Nanobody design against a Streptomyces plasmid stabilization protein

One isoleucine stands out at this site on the target, a plasmid stabilization protein from Streptomyces. It lies in a nonpolar strand beside helices that carry charged side chains, and it offers both its side chain and its backbone to the binder, a nanobody. Every structure and every effect on binding described here is predicted by computation, not measured.

Target sequence: MSHAIAVIATAAAKRLDALAPAAHEAVEQLRRELEDNPRLGVLRGSRGAAGSQVVYRTRIEPRPGTQGLTVVYVYTYAPRPPAVVIISVTPDDPADEPWL

Starting nanobody: EVQLVESGGGLVQPGGSLRLSCAASGFPFGWFFMSWVRQAPGKGLEWIGRIDTGGSTAYNPSLKSLVTISRDNSKNTLYLQMNSLRAEDTATYYCARVAVEIDDSGGIIIVGMDYWGQGTTVTVSS

In silico complex, binder last:
């Protein structure tokens, strides 16, 4: 039974479009989990009117063919239905940026 | 790569019905709002409607009585049902992936459509 709709914001979507199909499958599994349990991540803060946006961080563990991913999402109460919005996806080891 | 492939177009008589499909691949489909847009020959783009990830829809008011958008996230497929078709519904029909942002007040803002299919052509003619 779903508790929230899920959606991904533009910057995170661009990152995901560049990742391998195994990462897409892993992110789809996360969507199903978040629809049932939007508070499964580690609480990072809240924002918006009356704290209506709660910021979480969660992690997708490394799998054959894909790196681990750090995912930041916002759980928003104010619009109905409640929503989970991925705002950031970061691979554990960015391969193209060694000086960062 | 992100791919959207429409199908189901063709010739249909006035008053008829048609269901279009859009097969999505290369991205986690269930995370995205999706949209249908059409373009009649020699005309501009006309927005048909949008569907959120949970299946709630919003439609162009001028088309609302004629169309129904649905999705099946388990099949990565978007649908457009059209009824009571008329010659003016002759067009190329496109599916598109919707781009969103979150605003400072907690709302989801639609900022455009970042990927489009090649379209499927519907011709309504007696």

That isoleucine is target Ile8. In the starting model, binder Trp31 in CDR1 pairs backbones with it, while Phe32, Phe33 and the CDR2 residues Asp52 and Thr53 line the same strand. From CDR3, Arg97 forms a salt bridge with target Asp17, Val100 hydrogen-bonds to target Thr10, and Ile102 rests on target Val74 and Val85. Each round edits the template, meaning the best design so far, and is judged against it.

Round 1. T53F in CDR2 and Y115N in CDR3 are together predicted to weaken binding greatly. Binder Thr53 sits against target Ala6 and hydrogen-bonds to its backbone, whereas Tyr115 only grazes target Asp17. The variant cannot be placed reliably. Replacing a small hydroxyl-bearing side chain with a phenyl ring is a plausible cause, though the edits are not separated. The starting design remains the template.

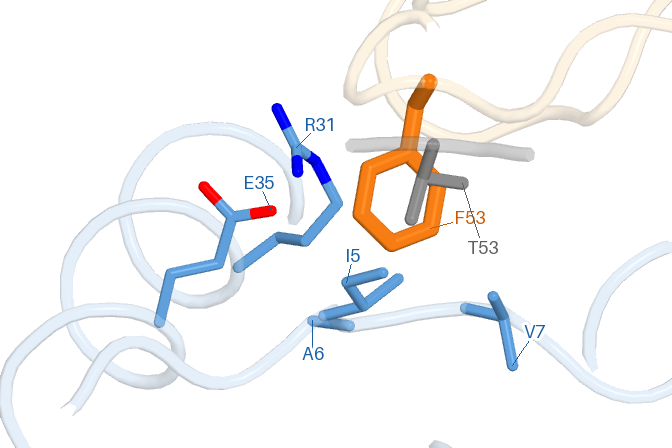
T53F, with the old side chain in gray, the new one in orange, and target Ile5, Ala6, Val7, Arg31 and Glu35 in blue. In every panel, a dashed line is a polar contact in that particular model; only those that persist from model to model count as bonds in the text.

Round 2. W31L in CDR1 is predicted to strengthen binding. The tryptophan spans target Ala6, Val7, Ile8, Val27, Arg31, Leu34, Val84 and Ile86. Leucine gives up Val27, Leu34 and Val84 but keeps the rest, including the backbone pairing with Ile8. Elsewhere, binder Gly106 gains a backbone hydrogen bond to target Thr76. A smaller nonpolar side chain may seat more comfortably despite touching less. The edit enters the template.

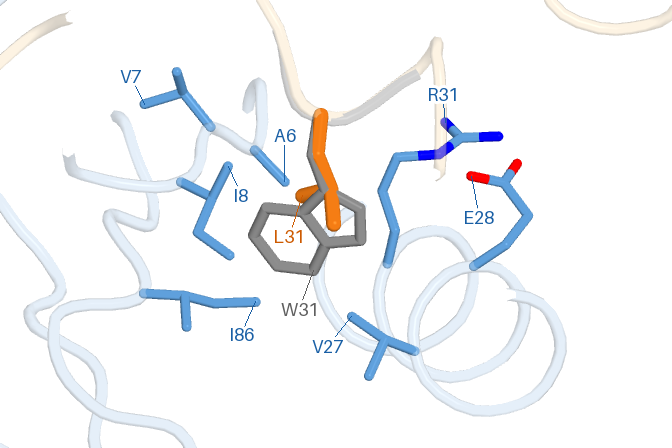
W31L among target Ala6, Val7, Ile8, Val27, Arg31 and Ile86.

Round 3. With A99L and G107N, both in CDR3, predicted affinity decreases sharply. Binder Ala99 and Gly107 have only marginal contact with target Thr10 and Ala78, respectively, and the variant yields no dependable complex. The contacts do not explain the loss; perhaps the loop needs small residues to hold its shape. Neither edit is kept.

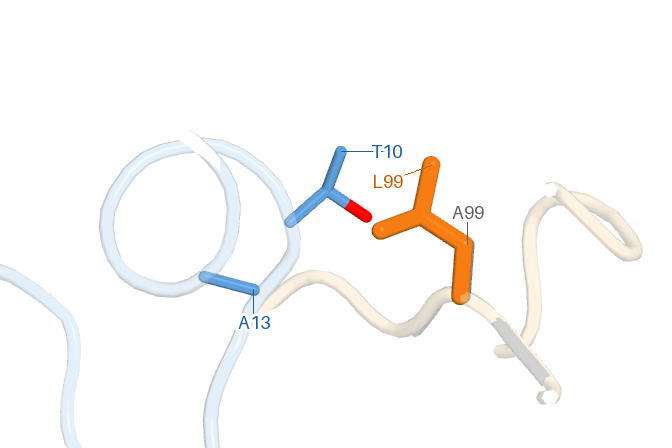
A99L, overlaid on the template's pose, near target Thr10 and Ala13.

Round 4. T53V in CDR2 with G107K in CDR3 is predicted to weaken binding severely. The nanobody shifts to a different pose: its residue 53 leaves target Ala6 and Val7 for Leu43, Arg44 and Gly45, and binder Lys107 finds no lasting partner. Losing the threonine's hydrogen bond may release CDR2 from the strand, although the lysine could also contribute. The template stands.

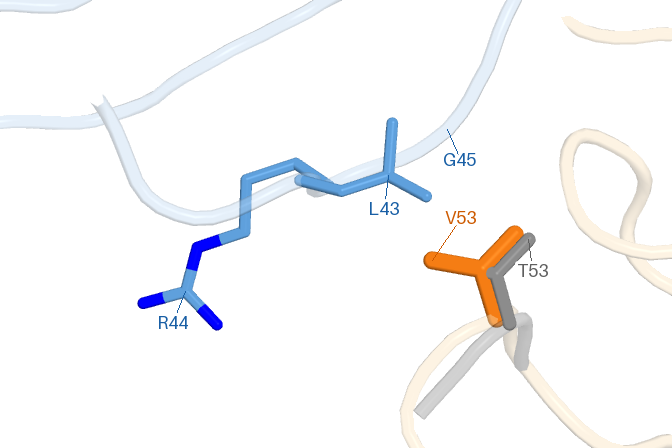
T53V near target Leu43, Arg44 and Gly45, with the template overlaid on the variant's pose.

Round 5. G30Y in CDR1 and E101L in CDR3 bring a large decrease in predicted affinity. Binder Gly30 skims target Ala6, Glu28 and Arg31, and binder Glu101 skims target Ala9 to Ala11. No trustworthy pose emerges afterwards. Tyrosine may crowd a space that glycine fits, but either edit could be responsible, and both are dropped.

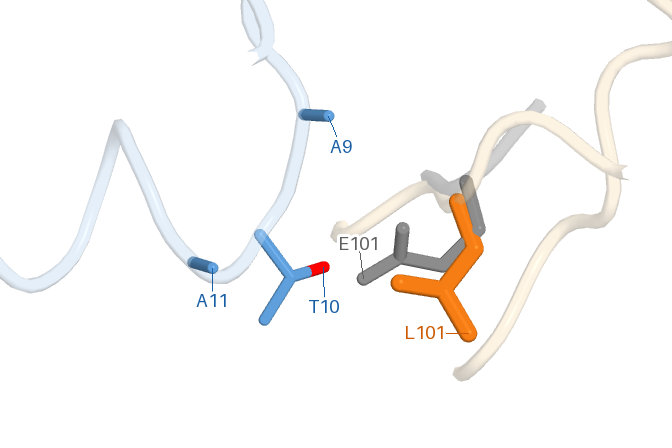
E101L, overlaid on the template's pose, beside target Ala9, Thr10 and Ala11.

Round 6. L31E in CDR1, with D103H and G106M in CDR3, is predicted to weaken binding greatly. In the template, Leu31 occupies a largely nonpolar patch, and the backbones of Asp103 and Gly106 bond to target Gln53 and Thr76. The variant's placement is uncertain. Burying a carboxylate is generally costly and may matter here, alongside any distortion of CDR3. The template is unchanged.

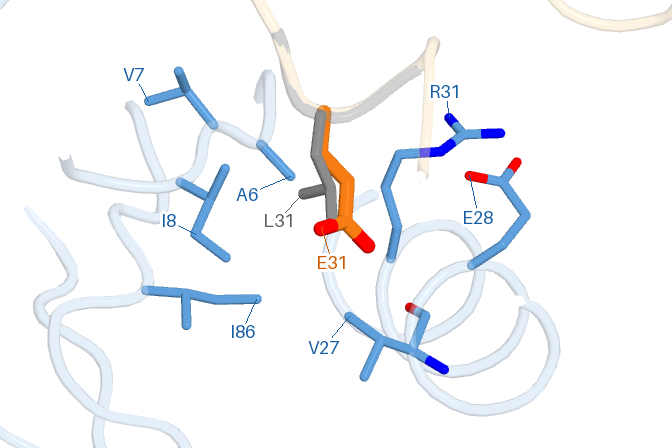
L31E, overlaid on the template's pose, among target Val7, Ile8, Val27, Arg31 and Ile86.

Round 7. With P28A in CDR1 and S105W in CDR3, predicted affinity increases. Binder Ala28 keeps proline's contacts with target His24 and Glu28 but loses Leu16, and the backbones of binder Phe29 and Gly30 gain hydrogen bonds to target Glu28 and Arg31. Binder Trp105 lies against target Ala49, where serine only brushed Ser52 and Gln53. A freer CDR1, the added nonpolar contact, or both may account for the gain. Both edits are carried forward.

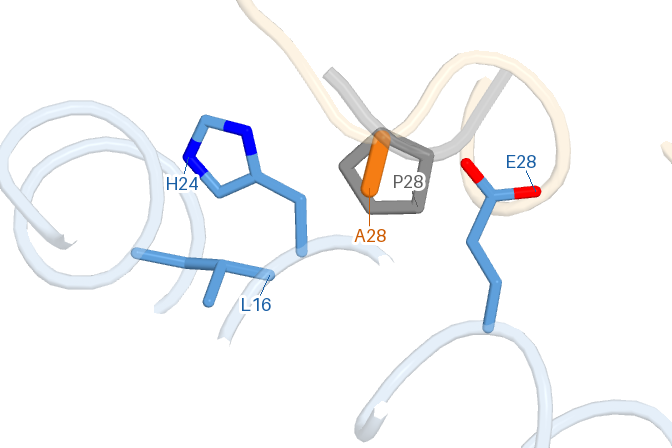
P28A beside target Leu16, His24 and Glu28.

Round 8. L31F in CDR1 and W105S in CDR3 are predicted to weaken binding. Binder Phe31 keeps the pairing with target Ile8 and adds Ala6, Val7 and Ile86 while losing Glu28. Binder Ser105 trades packing against target Ala49 for a backbone hydrogen bond to Ser52, and binder Gly30 loses its bond to target Arg31. The cost could lie in the bulkier ring at 31 or the missing indole at 105. Both edits are discarded.

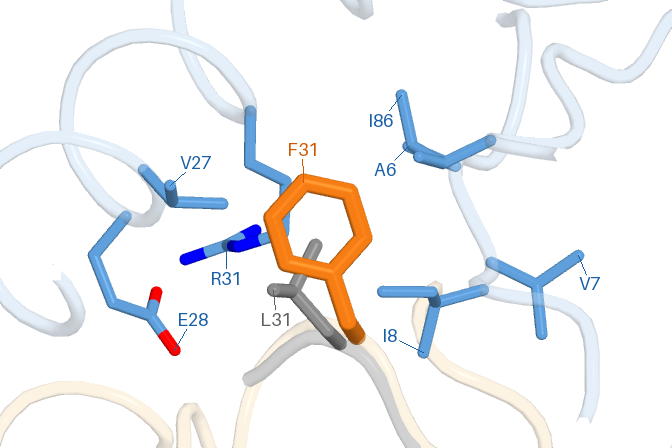
L31F among target Ala6, Val7, Ile8, Val27, Arg31 and Ile86.

Round 9. T53V alone sharply decreases predicted affinity. The template's Thr53 touches target Ala6 and Val7 and bonds to the Ala6 backbone; with valine there is no convincing complex. Valine has nearly the same shape, with a methyl in place of the hydroxyl, so the hydrogen bond is probably what matters. This edit could by itself account for the loss in round 4. Threonine stays.

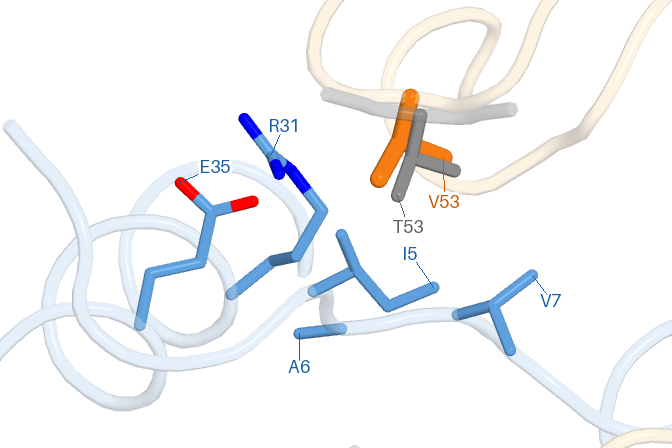
T53V beside target Ile5, Ala6 and Val7.

Round 10. F27L in CDR1, with V100A and D104N in CDR3, is predicted to weaken binding. Binder position 27 remains peripheral. Binder Ala100 retains the backbone bonding to target Thr10 but no longer reaches Val7, while binder Asn104 keeps its backbone pairing with target Ala49 and adds a bond to Ser52. The lost Val7 contact is the most visible suspect, though it is not isolated. The template stands.

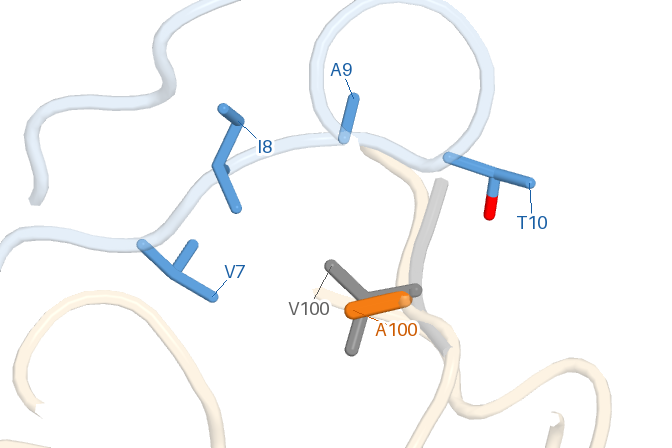
V100A beside target Val7, Ile8, Ala9 and Thr10.

Round 11. After A28T, G30W and F33I, all in CDR1, predicted affinity decreases steeply. The template's Ala28 and Gly30 meet the target helix bearing His24, Glu28 and Arg31, and its Phe33 covers target Ile5 and Val7. The variant has no reliable pose. As in round 5, a large ring replaces Gly30 and may disturb a close backbone approach, but other edits again cloud the inference. None is kept.

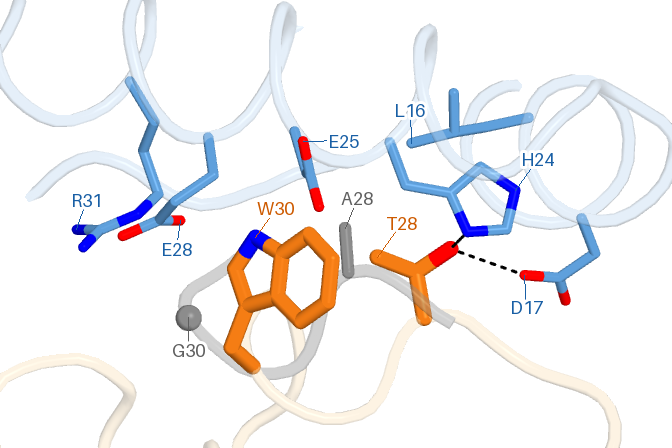
A28T and G30W near target Leu16, His24, Glu28 and Arg31.

Round 12. F32I in CDR1, with A99G and I102L in CDR3, is predicted to strengthen binding. Binder Ile32 keeps target Ile8 but loses Ala13. Binder Leu102 keeps target Val74 and Val85 but loses Gln53 and Thr76, and binder Gly99 stays marginal. Meanwhile binder Leu31 regains target Ala6, Val7 and Ile86, as CDR1 gives up some contact with the helix. The edits may together let CDR1 settle closer to the strand. All three join the template.

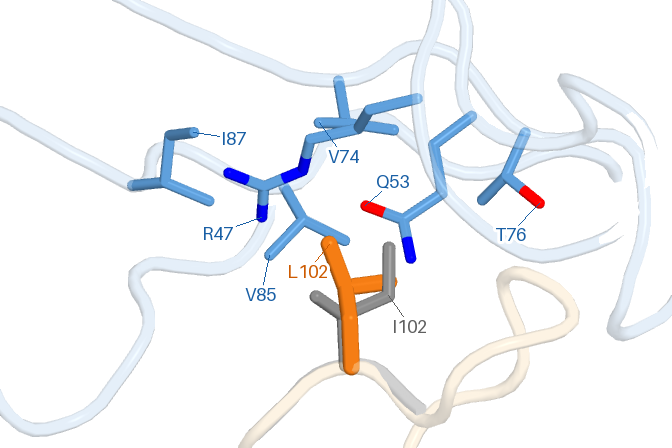
I102L near target Gln53, Val74, Thr76 and Val85.

Round 13. L31K in CDR1 is predicted to weaken binding drastically. The leucine nestles among target Ala6, Val7, Ile8, Val27, Arg31 and Ile86, and the lysine variant cannot be positioned with confidence. A positive charge is probably ill suited to a nonpolar patch bordered by an arginine. Because this edit comes alone, the loss belongs to position 31, and leucine stays.

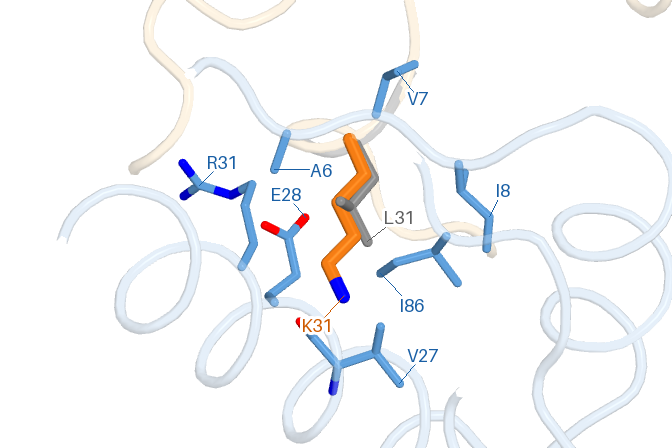
L31K, overlaid on the template's pose, among target Val7, Ile8, Val27, Arg31 and Ile86.

Round 14. With V100W in CDR3, predicted affinity decreases greatly. Binder Val100 leans on target Val7 while its backbone bonds to Thr10, and tryptophan leaves no credible pose. The indole is likely too large to allow that backbone approach. Read with round 10, this suggests a preference for a medium nonpolar side chain. Valine is retained.

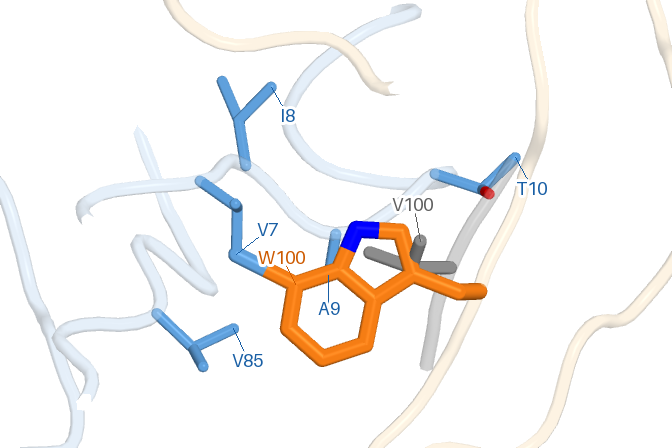
V100W near target Val7, Ile8, Thr10 and Val85.

Round 15. A28I and L31N in CDR1, with D52E in CDR2, are predicted to weaken binding severely. In the template, Ala28 touches target Glu28, Leu31 fills the patch around target Ile8, and Asp52 rests on target Ile5. The variant's pose is unresolved. A polar amide at 31 may fit poorly, though the larger side chains at 28 and 52 could share the blame. All are dropped.

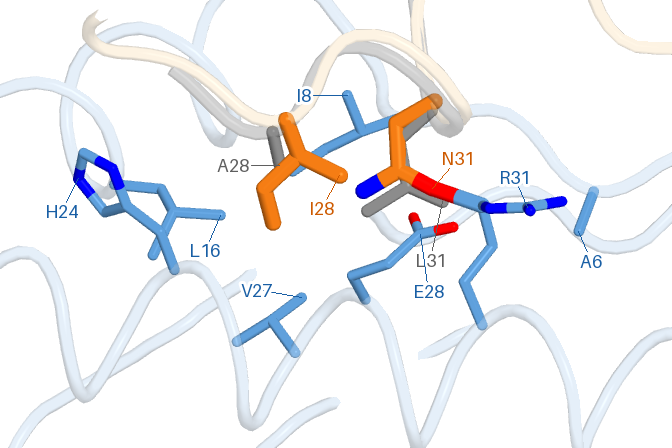
L31N and A28I near target Ile8, His24, Val27, Glu28 and Arg31.

Round 16. L31Q in CDR1 and G54V in CDR2 produce a large decrease in predicted affinity. Binder Gln31 preserves the backbone pairing with target Ile8 but loses Ala6, Val7 and Ile86, and binder residues 28 to 30 let go of target Glu28. Binder Val54 now presses on target Ile5, which glycine hardly reached. Backbone pairing seems insufficient without nonpolar packing, although G54V may contribute. The template is unchanged.

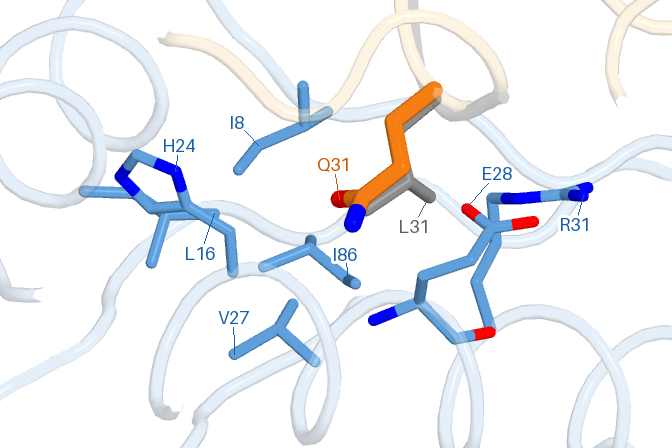
L31Q among target Ile8, Val27, Glu28, Arg31 and Ile86.

Round 17. R97A in CDR3 is predicted to weaken binding greatly. Binder Arg97 forms the salt bridge with target Asp17, and the alanine variant finds no well-defined pose. Alanine has neither the reach nor the charge, so the ion pair probably anchors this side of the interface, though arginine may also support the loop. Arginine stays.

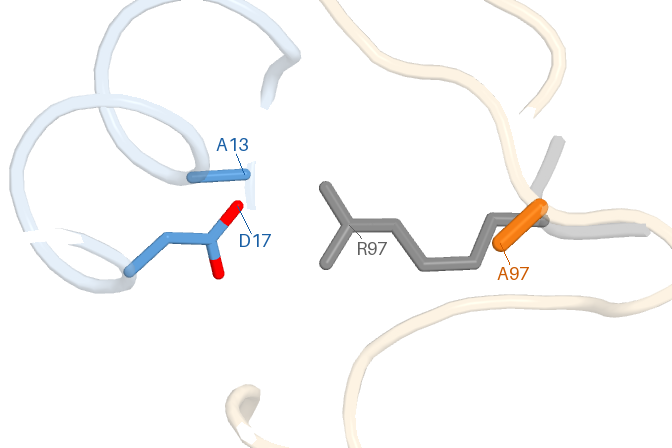
R97A, overlaid on the template's pose, near target Ala13 and Asp17.

Round 18. G106Q in CDR3 leaves predicted affinity essentially unchanged. Glycine's backbone bond to target Thr76 disappears and glutamine merely grazes target Pro79, while binder Asp104 gains contact with target Gly48. The loop tip seems able to exchange one contact for another. The edit is not adopted.

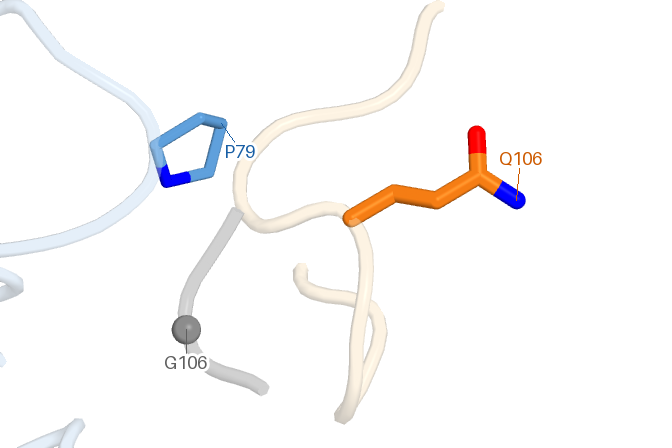
G106Q near target Pro79, with the template overlaid on the variant's pose.

The best design is the template from round 12, carrying P28A, W31L, F32I, A99G, I102L and S105W. Its interface is modelled with confidence, and it is predicted to bind far more strongly than the starting nanobody.

Final sequence: EVQLVESGGGLVQPGGSLRLSCAASGFAFGLIFMSWVRQAPGKGLEWIGRIDTGGSTAYNPSLKSLVTISRDNSKNTLYLQMNSLRAEDTATYYCARVGVELDDWGGIIIVGMDYWGQGTTVTVSS

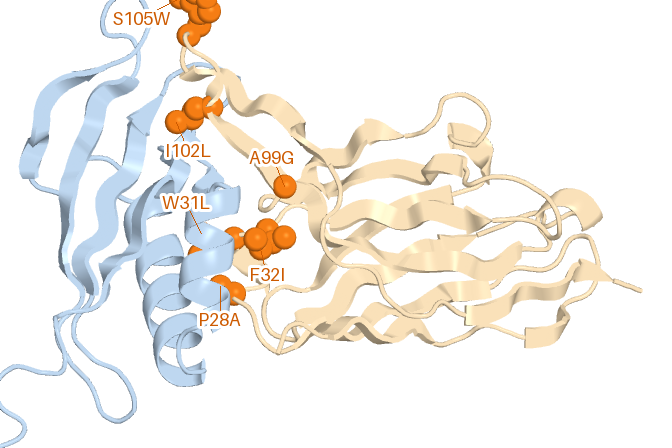
The final complex, with the target in pale blue, the binder in pale orange and side chains that differ from the start as orange spheres.

The predictions favor a binder that follows the target from Ile5 to Thr10, combining hydrogen bonds to its backbone with moderately sized nonpolar side chains. At binder position 31, leucine does better than tryptophan, and every variant with a charged or polar residue there fares much worse, although only lysine is tested alone. Position 53 calls for threonine, apparently for its hydroxyl, position 97 for arginine opposite target Asp17, and position 100 for a compact hydrophobe such as valine.

Favored as groups, without individual credit, are binder Ala28 with Trp105, and Ile32 with Gly99 and Leu102. Position 106 tolerates glutamine. The predictions argue against polarity at 31, losing the hydroxyl at 53, removing the arginine at 97 and placing a large ring at 100, and, less certainly, against adding bulk at binder positions 30, 99 and 107.